The target is UPF0473 protein CKL_1327 from Clostridium kluyveri.

Target sequence: MENDVSSLMLEDEKGDKVKFQVVTKFDIEDREYIIVVPEENEDSKEAIVLKIVEGEDGREAFITVEDDEEFNQVSEVYEALFND

Starting minibinder: PNFPFPGFPMRASEEELYRRLERMVSEGKAEFLERMVDKDGNIYHLYRFVVKSGLTVRILVRVPQ

In silico complex, binder last:
Amino acid sequence: MENDVSSLMLEDEKGDKVKFQVVTKFDIEDREYIIVVPEENEDSKEAIVLKIVEGEDGREAFITVEDDEEFNQVSEVYEALFND
Amino acid sequence: PNFPFPGFPMRASEEELYRRLERMVSEGKAEFLERMVDKDGNIYHLYRFVVKSGLTVRILVRVPQ
């Protein structure tokens, strides 16, 4: 763990910035992920899992999990952590 | 909000996650790997477990204070 990240800003599809609180960080094999929740939306309690990748500038970037099999793996881990 | 991300139902605080992992360790389903302390004195545990499909997972969990 090289950084102590507790929050981050992301853009939605409309270009609006939304602040998220980082709940935890995990990896599956050698792929790294974070679980985040929106700070400003009190009516939504949905968590989002983002993949940590290297951006074009060499800094960390957070992307959605686009591959169906990778998403299934992430879902299995999420179920093990948050559901019985 | 119109996010491009599918969401998961949020169920757990950091405290509940910590209790879950400690229970898993007591049942032999997870392994405690490391204790870490950040510059502000927050304590974290690193755990490892394997899900049903056989994938190995490591997770960093904040220890409640």

All structures and binding effects here are computed predictions, not measurements.

The first mutant is P9→Y/M10→A/E14→A. The binder's P9 backbone hydrogen-bonds to target Y78, M10 rests against target V23, V37 and K45, and E14 grazes target V23. Predicted target engagement is comparable to that of the starting design, which stays. Y9 takes over M10's backbone bond to target K45, and A10 meets target V37 and A47, perhaps offsetting the loss of methionine's bulk.

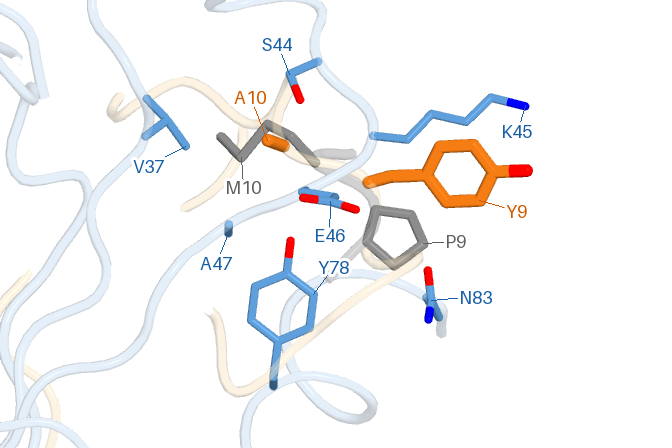
M10→A and P9→Y near target V37, K45 and Y78, with old side chains gray, new ones orange and target residues blue. These views use one predicted model apiece and draw its polar contacts as dashes; the text counts only contacts that most of the models share.

In F8→L/M10→P, the same methionine changes along with F8, which lies against target V49, F71, S75 and Y78. The pair is predicted to leave binding about unchanged and is set aside. L8 retains target V49, Y78 and a backbone bond to A47, while P10 gives up methionine's packing. Neither original side chain appears indispensable.

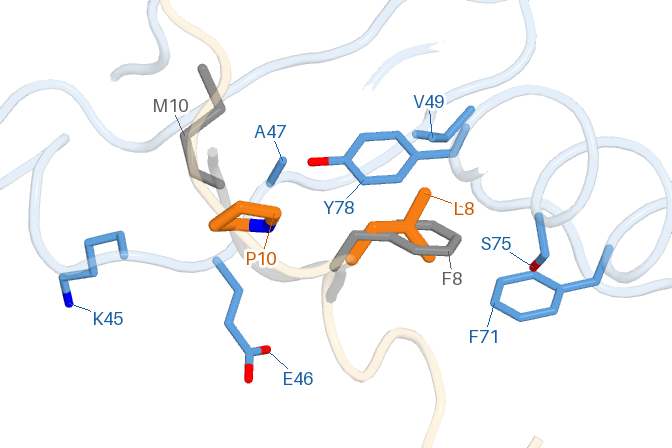
F8→L and M10→P beside target A47, V49, F71 and Y78.

M10→P/V51→T pairs that proline with a mutation of V51, a strand residue touching target E76 and V77. The computed verdict is a slight loss, so the starting design stands. P10 meets target K45 and E46, and T51 hydrogen-bonds to target E76 but leaves V77. These contacts do not reveal where the cost arises.

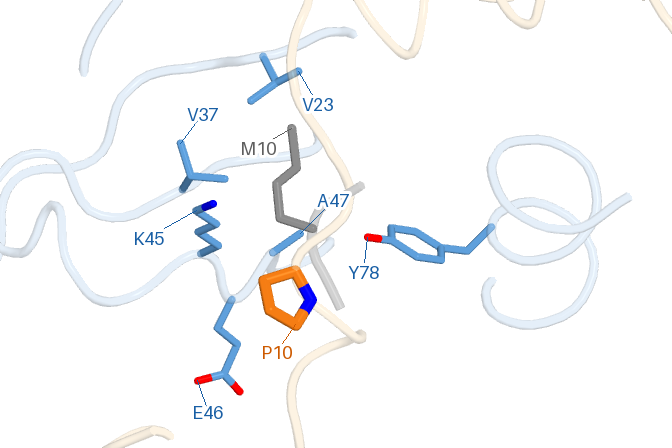
M10→P near target V23, V37, K45 and E46.

P4→Y/G7→A alters the binder's N-terminal loop, where P4 contacts target E13 and G7 skims target E46 and A47. The mutant is expected to bind much as the starting design does and is not kept. Y4 reaches target D12, F20 and I48, and A7 meets target E46. Binder F3 and F5 lose contacts, suggesting that packing is merely redistributed.

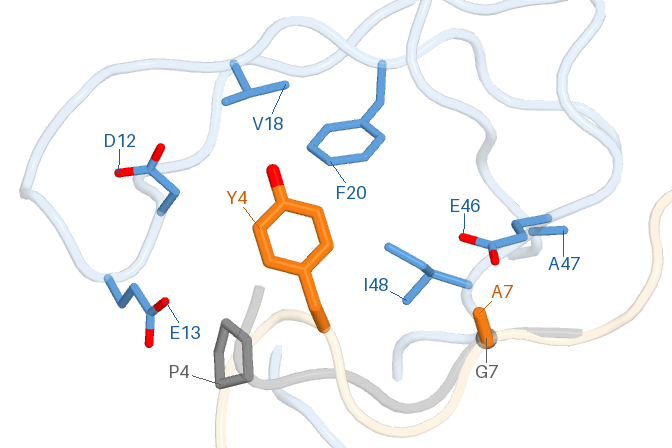
P4→Y and G7→A with target D12, F20, E46 and I48.

S13→M/R20→K changes the binder's first helix. S13 has no steady partner, while R20 bonds to the backbone of target A80 and N83 and forms a salt bridge with D84. Predicted engagement improves, making this the best design so far. M13 settles against target F82, and K20 keeps the links to target N83 and D84 while adding L81. Extra hydrophobic contact is a plausible cause, though neither mutation is isolated. The pose also shifts, bringing binder F3 to target V49 and F71.

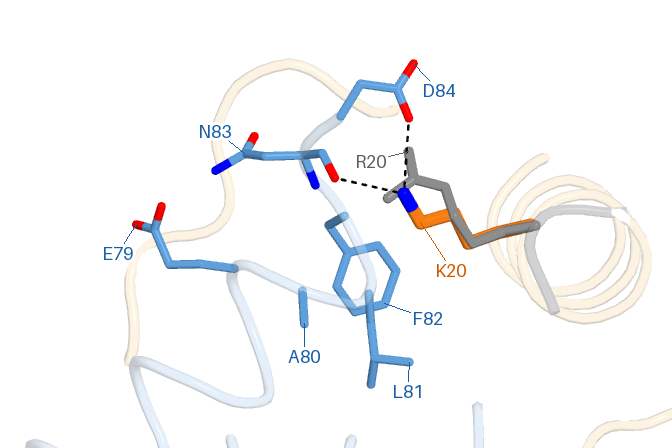
R20→K beside target A80, L81, N83 and D84.

On that background comes F5→A/V51→T. F5 now lies along target K45, E46 and A47, and V51 still touches target E76 and V77. The pair is predicted to strengthen binding slightly and is carried forward. A5 only brushes target Y78, and T51 again hydrogen-bonds to target E76. A hydroxyl suits that carboxylate, but threonine also features in a slight loss, so any benefit seems to depend on context.

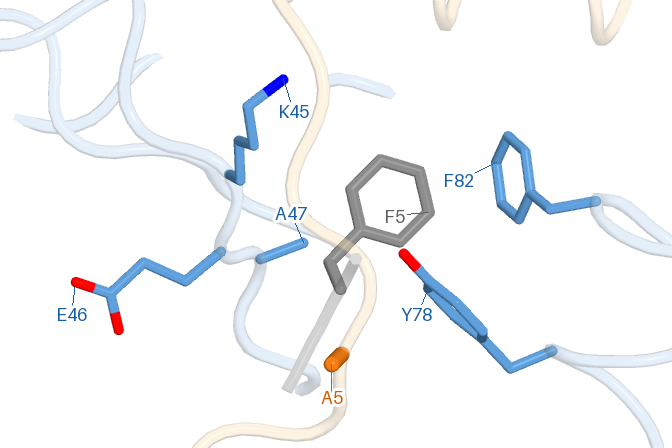
F5→A near target K45, E46, A47 and Y78.

F3→A/R58→Y replaces F3, now only lightly touching target E46 and A47, and R58, a strand residue holding target D27 by a backbone bond and a salt bridge. The modelled result is a loss, and both mutations are dropped. A3 grazes target F71, and Y58 keeps only the backbone bond. The pose shifts and binder M13 leaves target F82, so the cost may extend beyond the mutated sites.

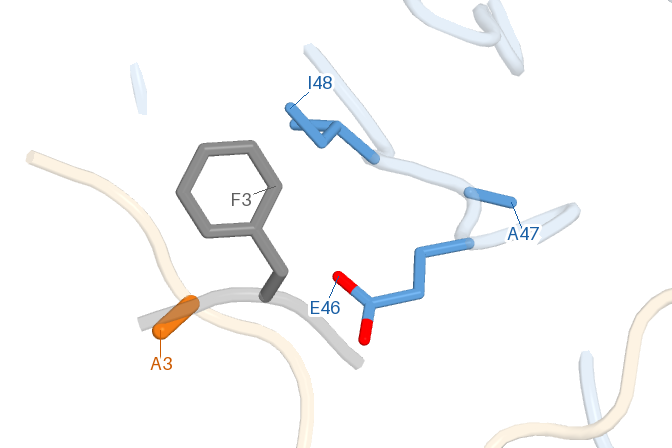
F3→A beside target E46, A47 and I48.

P4→L/P6→E/L17→T spans the loop and the helix. Both prolines make only glancing contact near target Y78, while L17 nestles against target T24, L81 and F82. This mutant is expected to bind far less avidly than the best design so far and is discarded. L4 gains broad contact with target I35, A47, V49, F71 and Y78, and E6 skims target K45, but T17 scarcely reaches target T24 and F82. A short polar side chain in that largely hydrophobic site is the likeliest cause, although the proline replacements may contribute.

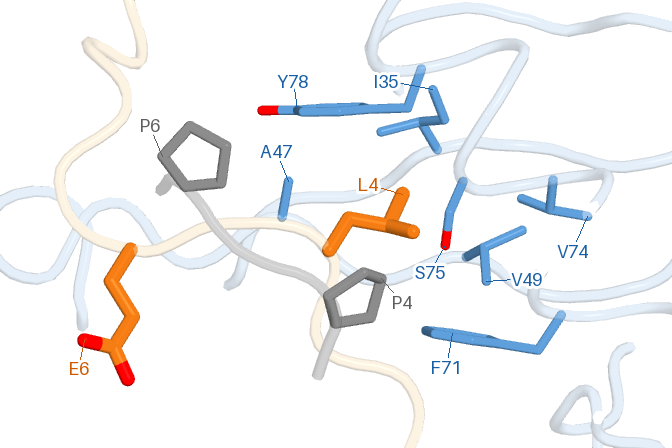
P4→L and P6→E near target I35, A47, V49, F71 and Y78.

R58→Y/I59→V repeats the tyrosine opposite target D27 and shortens I59, which sits against target F26 and L81. Computed engagement is similar to that of the best design so far, which stays. V59 keeps both partners, and Y58 again bonds to target D27 only through the backbone. The salt bridge therefore looks dispensable, and its removal alone probably does not explain the loss with F3→A/R58→Y.

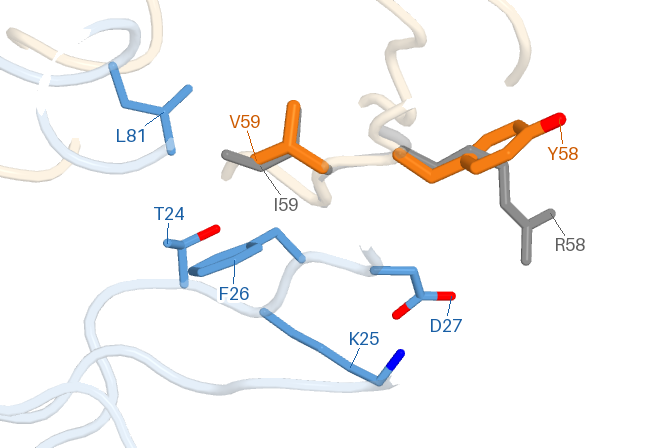
I59→V and R58→Y with target F26, D27 and L81.

In E14→N/V57→H, helix residue E14 starts out brushing target V22 and V23, and strand residue V57 rests on target F26 and V77. Binding is predicted to stay about level, and the pair is not adopted. N14 remains peripheral. H57 keeps target V77, trades F26 for I28 and bonds to the D27 backbone, so its new contacts may roughly repay those it gives up.

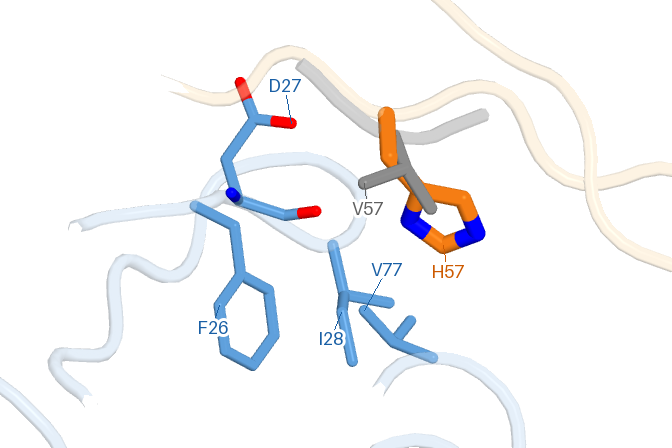
V57→H among target F26, D27, I28 and V77.

F3→W/L55→H/T56→I enlarges the lightly engaged F3 and changes two strand residues: L55, against target I28 and Q73, and T56, backbone-paired with target E29. The computed verdict is neutral, and none is retained. W3 spreads over target V49, F71, V74, S75 and Y78, H55 keeps leucine's partners and bonds to target E29, and I56 preserves the backbone pairing. Binder T51 loses its hydrogen bond to target E76, but the contacts do not clearly explain why the added packing brings no gain.

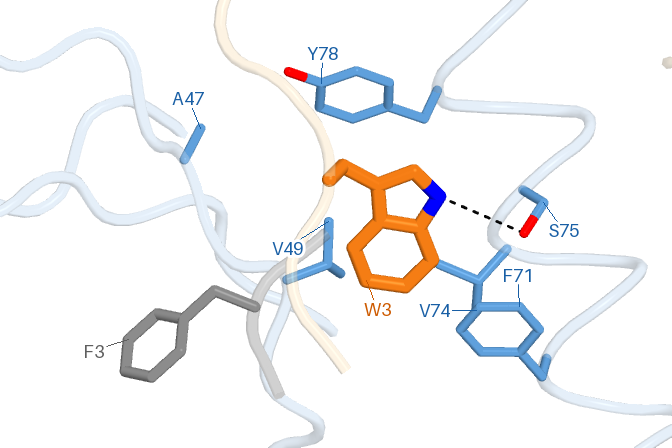
F3→W with target V49, F71, V74, S75 and Y78, the old binder laid onto the new pose.

P4→F/T51→K changes P4, which skims target A47 and Y78, and T51, which hydrogen-bonds to target E76. The mutant is expected to bind much more weakly than the best design so far and is dropped. F4 lies against target V49, F71, S75 and Y78, and K51 forms a salt bridge with target E76. However, binder K52 and S53 lose their hydrogen bonds to that glutamate. The long lysine may disturb this turn at a cost the salt bridge cannot cover, though its effect is not separated from that of F4.

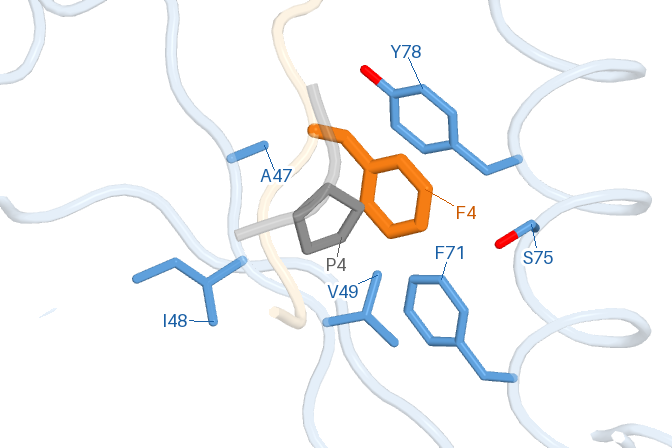
P4→F beside target A47, V49, F71, S75 and Y78.

A5→F/P9→Y/M13→D replaces A5 and P9, which graze target Y78 and E42 respectively, and M13, which leans on target V23 and F82. Predicted engagement falls, and the best design so far stands. In a shifted pose, F5 reaches target L10, E11, D12 and F20, and Y9 meets target E46 and I48. D13 exchanges methionine's packing for a salt bridge with target K45. Losing that hydrophobic contact plausibly matters, but the loop mutations could share the blame.

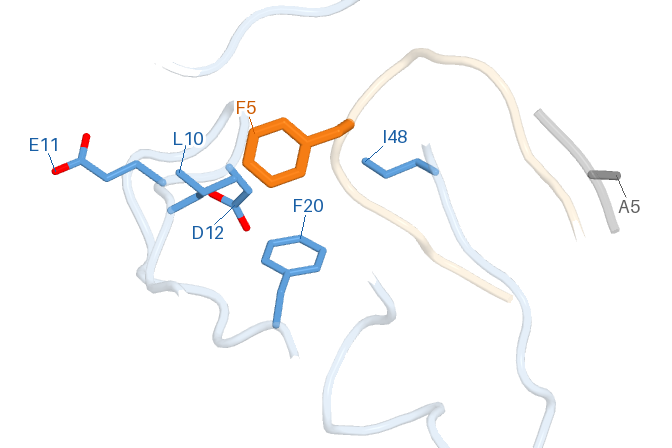
A5→F with target L10, E11, D12 and F20, the old binder laid onto the new pose.

E14→Q/L21→M/V25→I lies wholly in the first helix. E14 lightly touches target V22 and V23, L21 brushes target L81, and V25 has no steady partner. The mutant is predicted to strengthen binding slightly and is kept. Q14 rests on target V23 and hydrogen-bonds to its backbone, while M21 and I25 add no contacts. Glutamine may combine a donor that glutamate lacks with more reach than asparagine, although the other two mutations could help within the binder.

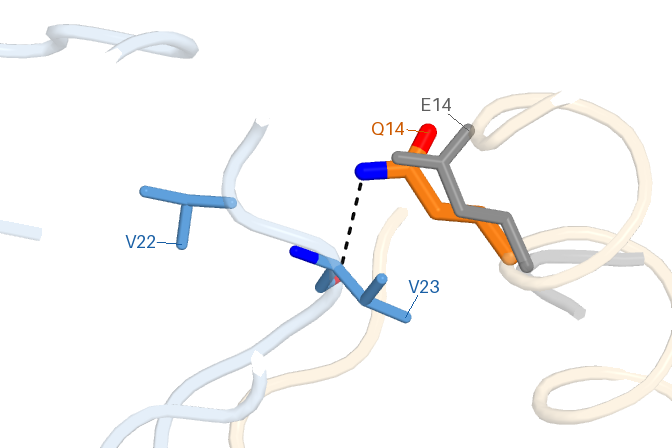
E14→Q beside target V22 and V23.

The best design overall carries F5→A/S13→M/E14→Q/R20→K/L21→M/V25→I/V51→T. It is predicted to bind far better than the starting design, with a confidently modelled interface.

Final minibinder: PNFPAPGFPMRAMQEELYRKMERMISEGKAEFLERMVDKDGNIYHLYRFVTKSGLTVRILVRVPQ

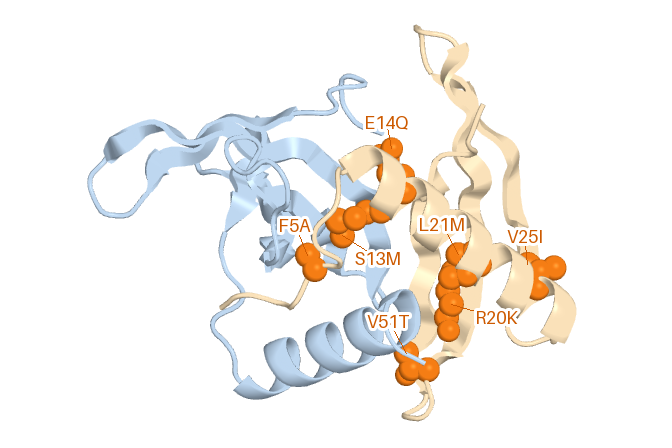
The final complex, with the target pale blue, the binder pale orange and side chains that differ from the start as orange spheres.

The predictions favor a binder helix with sizeable hydrophobic side chains, M13 and L17, against target V23, T24, L81 and F82, flanked by Q14 at the target V23 backbone and K20 on target L81. Binder positions 56, 58 and 60 pair through the backbone with target E29, D27 and K25, and the first two tolerate other side chains. Between them, V57 and I59 cover target F26, though histidine and valine respectively are accepted. At target E76, the models favor a small residue at binder position 51, with the hydrogen bonds from K52 and S53 intact.

Binder F3 covers target V49, F71 and Y78 and seems worth keeping aromatic, but no mutant that adds bulk to the N-terminal loop brings a predicted gain. Judging from combined mutations, the things to avoid are short polar or acidic residues at binder positions 13 and 17, lysine at 51 and alanine at 3.